# Refining an antibody interface on a bacterial HMA domain

The starting design is an antibody Fv modelled on a helical face of its target, a bacterial HMA domain-containing protein. All structures and binding effects here come from computation, and none has been measured.

Target sequence: MNTVDLDVQGMSCGSCIAKVTDALKELPGVDAVEVHLATGRVQVRGNFDQGNDPLLSTLQQAGYPARLASGDTLSSQSTEGGGRSCCSRNS

Starting design: VH: QVQLPESGPRLVKPSETLSLTCSVSGESINNIFLDWTWIRQHPGKGLEWIGNIHPHGGTDYSPSLKTRLTISIDTSKNQFYLRLNSATAADTAVYYCARRDYGWDEDGTFYSAIDVWGQGTTVTVSS VL: DIVMTQSPLSLPVTPGEPASISCRSSQSRRHRSGYRRLDWYLQKPGQSPQLLIYLASKRFSGVPDRFSGSGSGTYFTLKISRVEAEDVGVYYCMQTILGLSTFGQGTKVEIK

Predicted starting complex, target first:
Amino acid sequence: MNTVDLDVQGMSCGSCIAKVTDALKELPGVDAVEVHLATGRVQVRGNFDQGNDPLLSTLQQAGYPARLASGDTLSSQSTEGGGRSCCSRNS
Amino acid sequence: QVQLPESGPRLVKPSETLSLTCSVSGESINNIFLDWTWIRQHPGKGLEWIGNIHPHGGTDYSPSLKTRLTISIDTSKNQFYLRLNSATAADTAVYYCARRDYGWDEDGTFYSAIDVWGQGTTVTVSS
Amino acid sequence: DIVMTQSPLSLPVTPGEPASISCRSSQSRRHRSGYRRLDWYLQKPGQSPQLLIYLASKRFSGVPDRFSGSGSGTYFTLKISRVEAEDVGVYYCMQTILGLSTFGQGTKVEIK
């Protein structure tokens, strides 16, 4: 049982949480997903013998750029600013 | 008490745009844990999901309708809208607006569900 | 695209007896274990649909405990332990995957 912390961009609403959770739970080995909207942090628990790249690639394909969280916590809450809506990837 | 009355023309001519308004009362439409949804039901048939809009402008559209479909929202009027271009007789249906609620259950599992529905309005597309 | 297939499409019942409705998702891949984002709705005659069950098995507020849902993966069941006259109507399952929702065809439950 392993835990991976991800910094995920573009999450600011319940629809975003649902989409991120669903995308990660489709991967084999994922047991639980916890999304912290205020920090943009996503905690994934499960068995990751194949490494962490599938987690990152599935989120990027879903429209949520992500990286492994560092020991330094970034101020990473997504904002509604910029040219992209957080609850859609239609562009 | 949250209510979602639908309104708009009940008769639409073929090739014209079907346009409906949902007026939300009893709560603010601008809530990060709510999406606003259109669903229709053809005569004698089952339910068909049309699409959702989040107040910050994100949308999800049914693939079969996507090329003709626009859902929009006006948070200052507490309303959201359906536009379906190039109407045909196949678009004759009862149209519902609805609320999709997001949250965590007591076990910490994140859920969504369509928990509030409008009364529905019948739109007929006829020459 | 997901197709949701309900069975049966028509279900005549005797009051006081149990009833069971199934729902199968074309999303039949085995890679997703334990995930159950499936809802059940009831549309009583002349009314708008109403939510009964979410997350495959959780009863919505005010729904009688004679209604229960179960299932996982691609196969889901709604059960009514003792059908009452007020339970008539059309039952729909709905699954949501990555923001796209699909209803089943509906199961019409009517008193015999």

Numbering is sequential along each chain. Binder residues carry H: (heavy) or L: (light), and target residues have no prefix.

H:Ile32 rests against Cys13 and makes a backbone hydrogen bond with Gly14. H:Phe33, H:Tyr102, H:Trp104 and H:Phe110 together cover Gly14, Ser15, Ile17 and Ala18, while H:Asp60 forms a salt bridge with Lys19. Farther along, L:Arg37 pairs with Asp22, which L:Tyr35 and L:Leu98 also contact.

Each step modifies the incumbent, the best design so far, and is compared with it.

## The helical face and its edges

Step 1 puts asparagine in place of L:His31 and is computed to be favorable. The histidine only grazed Glu26 and Leu27, and the asparagine has no stable partner in this model. Nearby, L:Arg30 settles against Glu26 and L:Tyr35 loses its packing with Asp22, so the benefit may come from a shift in CDR-L1. L:Asn31 is carried forward.

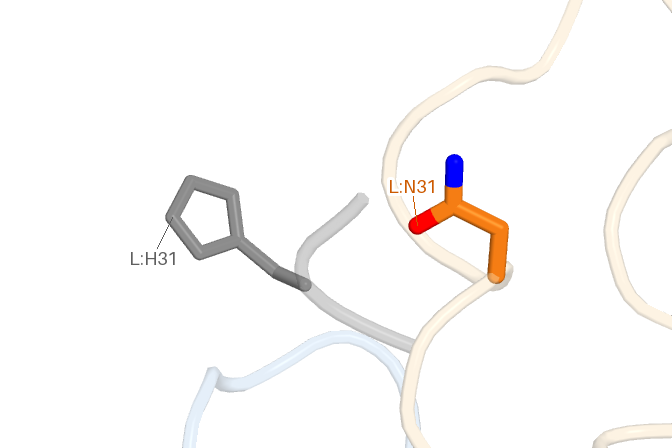
Asparagine in place of L:His31, with no target residue near enough to draw; close-ups show old side chains in gray, new ones in orange and target residues in blue. In every panel, a dashed line is a polar contact in that particular model; the discussion ignores those that don't recur across predictions.

Step 2, with leucine in place of H:Phe33 and lysine in place of H:Asp60, is computed to be strongly unfavorable. The variant cannot be placed reliably on the target. Leucine removes the flat ring over Gly14, and lysine sets a positive charge where aspartate paired with Lys19. Either could be responsible, and both are discarded.

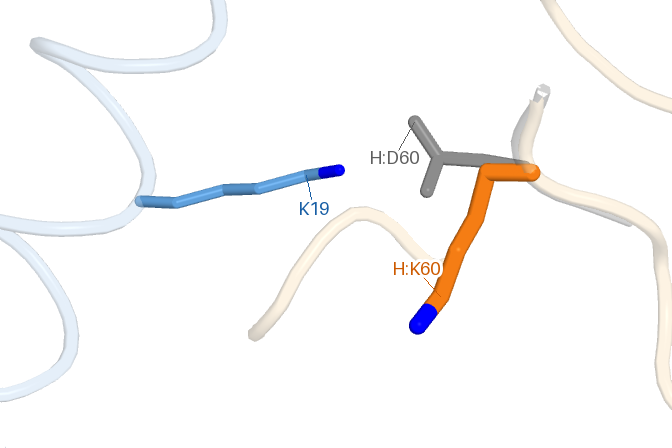
Lysine in place of H:Asp60, beside target Lys19.

Glycine in place of L:Leu98, step 3, is computed to be unfavorable. The backbone hydrogen bond to Asp22 survives, but the side-chain contact with Asp22 and Ala23 disappears. L:Arg30 also leaves Glu26, while H:His56 reaches Cys87. In this setting the lost packing seems to go uncompensated, and the incumbent stays.

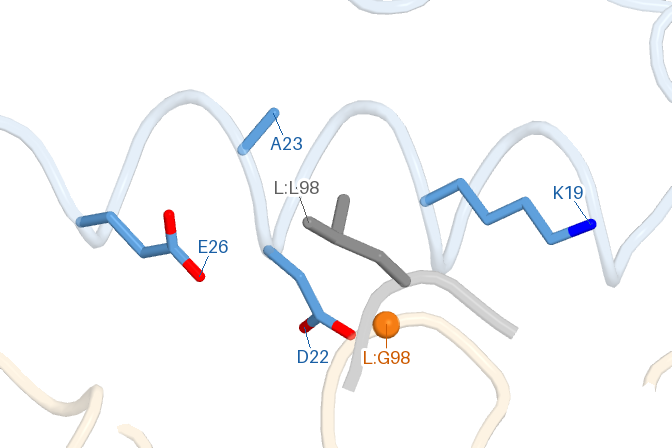
Glycine in place of L:Leu98, with target Lys19, Asp22, Ala23 and Glu26.

## The CDR3 loops and their neighbors

Step 4 introduces asparagine in place of H:Tyr102 and glutamate in place of H:Phe110, and the computed effect is very unfavorable. No dependable pose emerges. The tyrosine covered Gly14, Ser15 and Ala18, and the phenylalanine covered Gly14, Ile17 and Ala18. This largely nonpolar patch probably suits rings better than an amide and a charge. Neither substitution is kept.

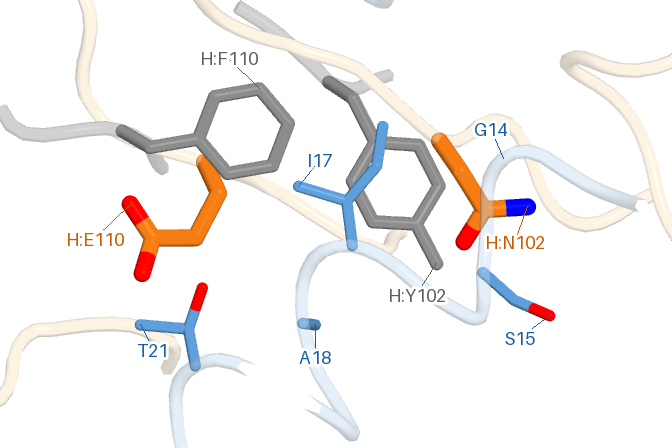
Glutamate in place of H:Phe110 and asparagine in place of H:Tyr102, with target Gly14, Ser15, Ile17, Ala18 and Thr21.

In step 5, methionine in place of H:Arg100 together with aspartate in place of L:Ile97 is computed to be favorable. Neither side chain at H:100 holds a target contact. The isoleucine brushed Asp22 and Glu26, and the aspartate now sits near these same acids, which would normally repel it. L:Arg30 also loses its contact with Glu26. The contacts do not explain the gain, but both substitutions join the incumbent.

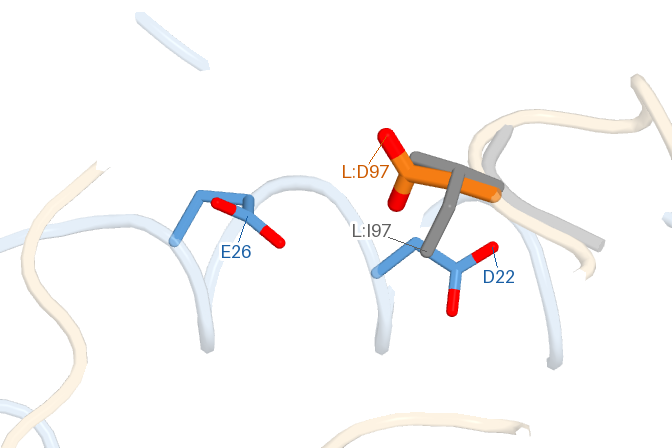
Aspartate in place of L:Ile97, near target Asp22 and Glu26.

Step 6 combines leucine in place of H:Tyr102, phenylalanine in place of L:Tyr35 and arginine in place of L:Leu98, with a strongly unfavorable computed result. The model no longer finds a trustworthy complex. The substitutions remove a ring from the Gly14 patch, take a hydroxyl from the residue lying against Thr21 and Lys25, and put a long charged chain by Asp22 and Ala23. Their effects cannot be separated, and all are dropped.

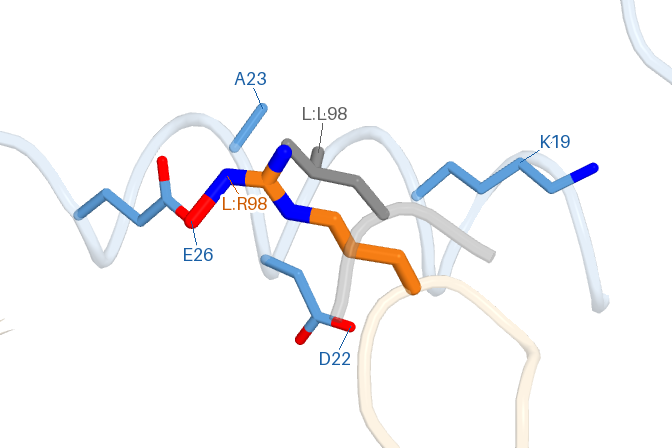
Arginine in place of L:Leu98, with target Lys19, Asp22, Ala23 and Glu26.

Threonine in place of L:Arg36 and phenylalanine in place of L:Gly99 make up step 7, computed to be highly unfavorable. The binding pose becomes uncertain. Threonine cannot reproduce the arginine's salt bridge to Glu26, and a bulky ring may not fit where glycine skimmed Lys19 and Asp22. The incumbent stands.

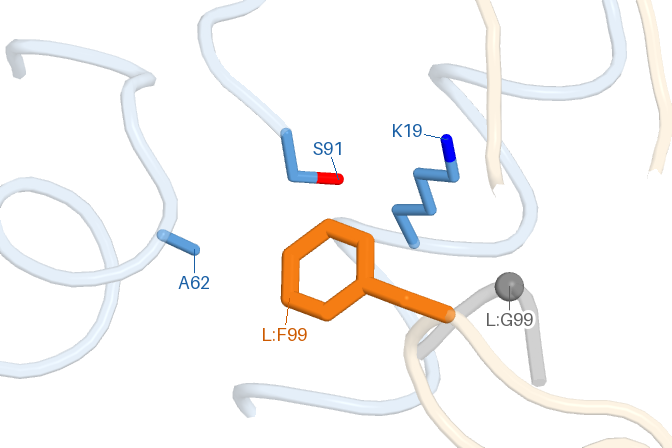
Phenylalanine in place of L:Gly99, with target Lys19, Ala62 and Ser91.

Step 8, arginine in place of H:Ala113, is computed to be about neutral. Neither residue engages the target consistently, which may be why so different a side chain is tolerated. It is not adopted.

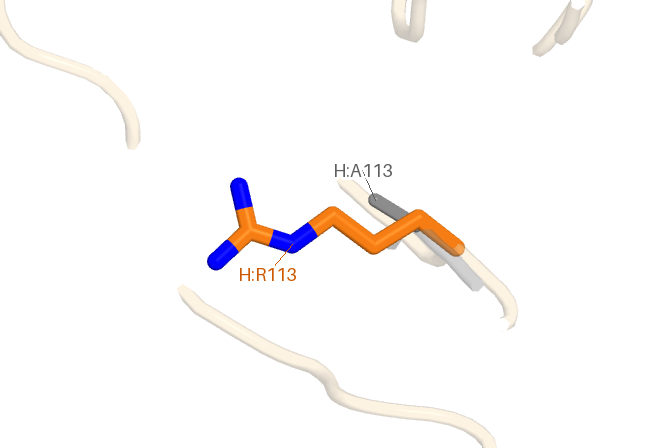
Arginine in place of H:Ala113, with no target residue in range.

## CDR-H2 and the surrounding loops

Step 9 brings alanine in place of H:Gly58, glutamate in place of H:Asp60 and tyrosine in place of H:Phe110, and is computed to be sharply unfavorable. These conservative substitutions leave no reliable pose. They add a methyl near Cys87 and Ser88, lengthen the partner of Lys19, and add a hydroxyl to the ring on Ile17 and Ala18. At least one site may have little spare room. None is retained.

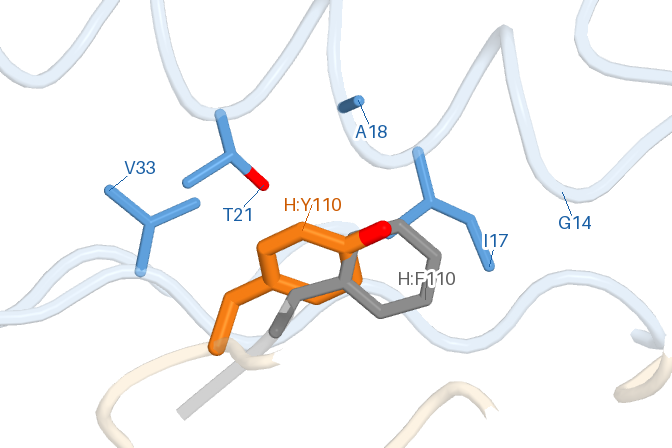
Tyrosine in place of H:Phe110, with target Gly14, Ile17, Ala18, Thr21 and Val33.

For step 10, methionine in place of H:His54, alanine in place of L:Gly34 and glycine in place of L:Leu98 are computed to be favorable together. The flexible methionine keeps the histidine's contact with Cys13 and adds Ser15. L:34 stays clear of the target, and L:Gly98 again retains only its backbone bond to Asp22.

CDR-L1 also engages more closely: L:Arg29 forms a salt bridge with Glu26, and L:Arg30 makes a backbone hydrogen bond to Glu26 and leans on Pro28. L:Asp97 is no longer close to Glu26. These changes may offset the missing leucine, whose removal alone was unfavorable in step 3. All three substitutions are carried forward.

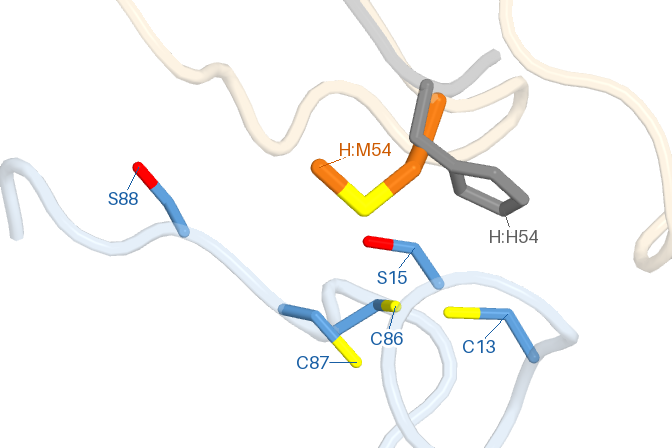
Methionine in place of H:His54, with target Cys13, Ser15, Cys86, Cys87 and Ser88.

Step 11 tries aspartate in place of H:Met54 with glutamate in place of H:Asp101, and the computed change is favorable. The shorter aspartate gives up methionine's packing and only skims Cys13, Ser15 and Cys86. H:101 has no lasting target contact before or after. The contacts leave this gain unexplained, though close packing at H:54 appears dispensable. Both substitutions enter the incumbent.

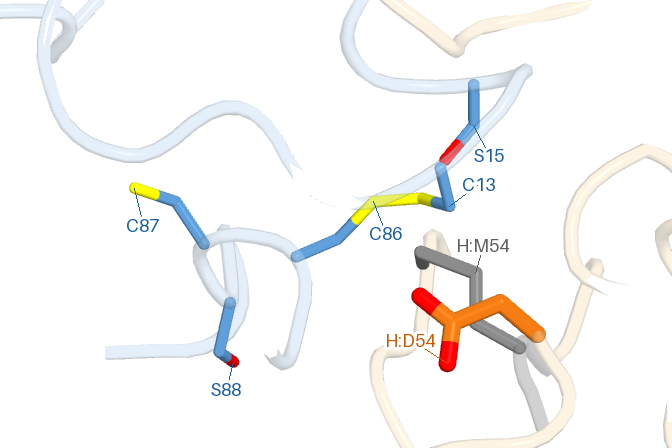
Aspartate in place of H:Met54, with target Cys13, Ser15, Cys86, Cys87 and Ser88.

## CDR-L1 and positions across the interface

Leucine in place of H:Thr109 and alanine in place of L:Ser33, step 12, are computed to be strongly unfavorable. Neither position contacts the target steadily in either form, yet L:Arg30 loses its backbone bond to Glu26. An indirect effect on loop shape is plausible. The pair is rejected.

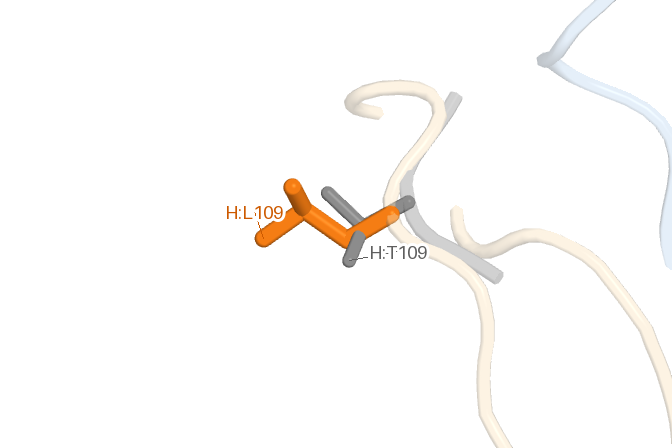
Leucine in place of H:Thr109, with no target residue close enough to show.

Step 13 uses aspartate in place of H:Tyr61, valine in place of H:Phe110 and asparagine in place of L:Tyr35, for a very unfavorable computed outcome. The variant has no credible docked position. The tyrosines only lightly touched Asn90 and Asp22, respectively, whereas the phenylalanine covered Gly14, Ile17 and Ala18. Valine probably covers less of that patch, but its effect is not isolated. The incumbent remains.

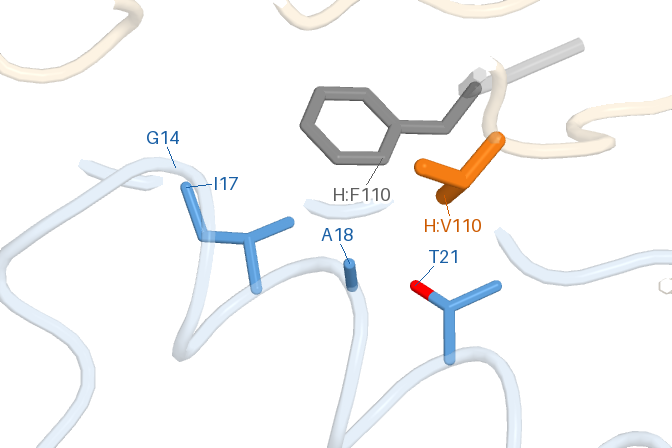
Valine in place of H:Phe110, with target Gly14, Ile17, Ala18 and Thr21.

In step 14, methionine in place of H:Ile32, tyrosine in place of H:Asp54 and threonine in place of L:Ser33 are computed to be unfavorable. Methionine preserves the contacts with Cys13 and Gly14 and reaches Leu37. Tyrosine lies against Ser15 and hydrogen bonds to Lys19, while L:33 remains away from the target. The added contacts do not account for the decline, and the substitutions are set aside.

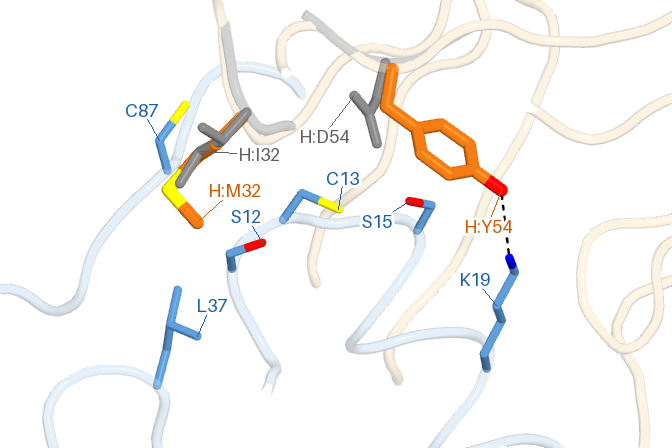
Methionine in place of H:Ile32 and tyrosine in place of H:Asp54, with target Ser12, Cys13, Ser15, Lys19, Leu37 and Cys87.

Step 15 pairs arginine in place of H:Ala113 with alanine in place of L:Ser33 and is computed to be highly unfavorable. Neither site holds the target directly, but CDR-L1 loosens. L:Arg29 loses its salt bridge to Glu26, L:Arg30 leaves Pro28, and L:Asn31 loses a hydrogen bond it had acquired to the Lys25 backbone. L:Asp97 again approaches Glu26. Since H:Arg113 was neutral in an earlier design, suspicion falls on the lost serine, whose hydroxyl may support the loop. Neither is kept.

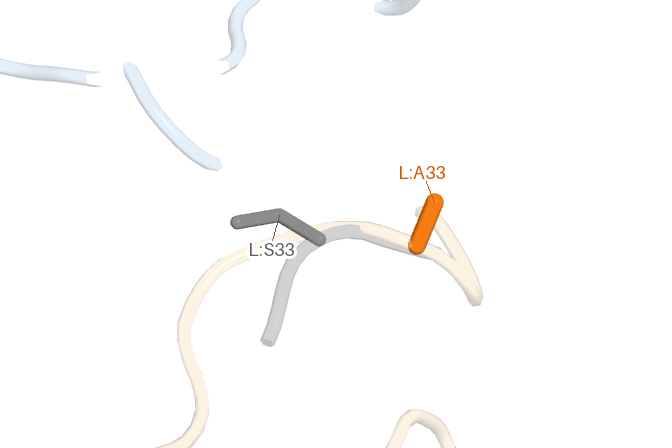
Alanine in place of L:Ser33, with no target residue near enough to appear.

Step 16, leucine in place of H:Thr109 with serine in place of L:Thr96, is computed to make little difference. H:109 still lacks a stable contact, and serine grazes Asp22 as threonine did. The apparent tolerance of H:Leu109 adds to the suspicion that L:Ala33 caused the decline in step 12. The incumbent is unchanged.

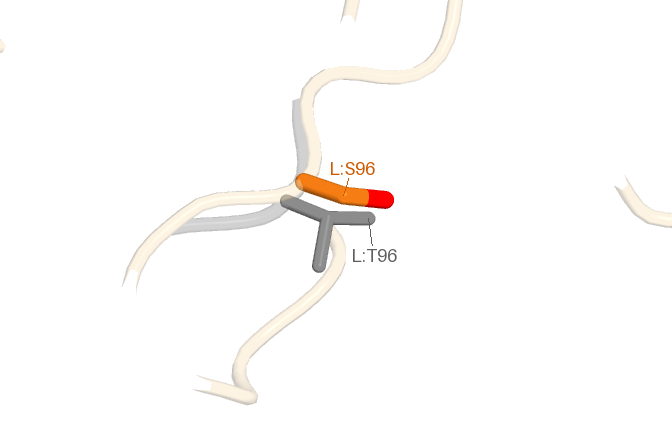
Serine in place of L:Thr96, with no target residue within drawing distance.

## The resulting interface

The best design is the one from step 11, computed to be far more favorable than the start, with a confidently modelled interface. It carries H:Asp54, H:Met100, H:Glu101, L:Asn31, L:Ala34, L:Asp97 and L:Gly98.

Final design: VH: QVQLPESGPRLVKPSETLSLTCSVSGESINNIFLDWTWIRQHPGKGLEWIGNIDPHGGTDYSPSLKTRLTISIDTSKNQFYLRLNSATAADTAVYYCARMEYGWDEDGTFYSAIDVWGQGTTVTVSS VL: DIVMTQSPLSLPVTPGEPASISCRSSQSRRNRSAYRRLDWYLQKPGQSPQLLIYLASKRFSGVPDRFSGSGSGTYFTLKISRVEAEDVGVYYCMQTDGGLSTFGQGTKVEIK

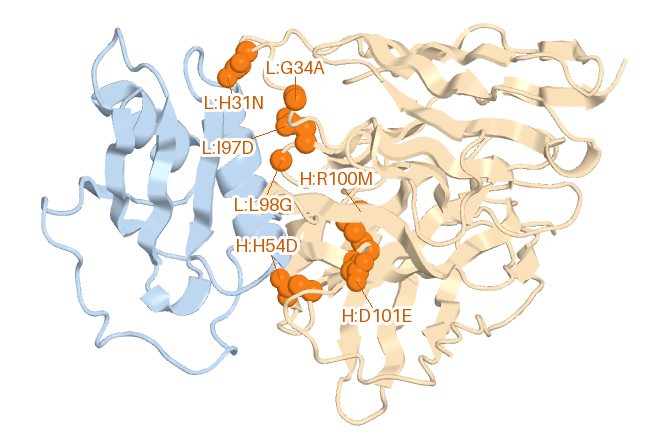
The final complex, with the target in pale blue, the binder in pale orange and side chains that differ from the start as orange spheres.

The predictions favor aromatic cover over Gly14, Ser15, Ile17 and Ala18, supplied by H:Phe33, H:Tyr102, H:Trp104 and H:Phe110, with nonpolar H:Ile32 against Cys13. They favor complementary charges around it: H:Asp60 for Lys19 and Arg89, L:Arg37 for Asp22, and L:Arg29 for Glu26. CDR-L1 adds a polar grip, with L:Arg30 against Glu26 and Pro28 and L:Asn31 hydrogen bonded to the backbone of Lys25, Leu27 and Val30.

The computed results argue against replacing H:Tyr102, H:Phe110 or H:Asp60, even conservatively, although these were only changed in combinations. They also favor keeping L:Ser33, which may shape its loop without touching the target, and they caution against adding bulk simply to gain contacts.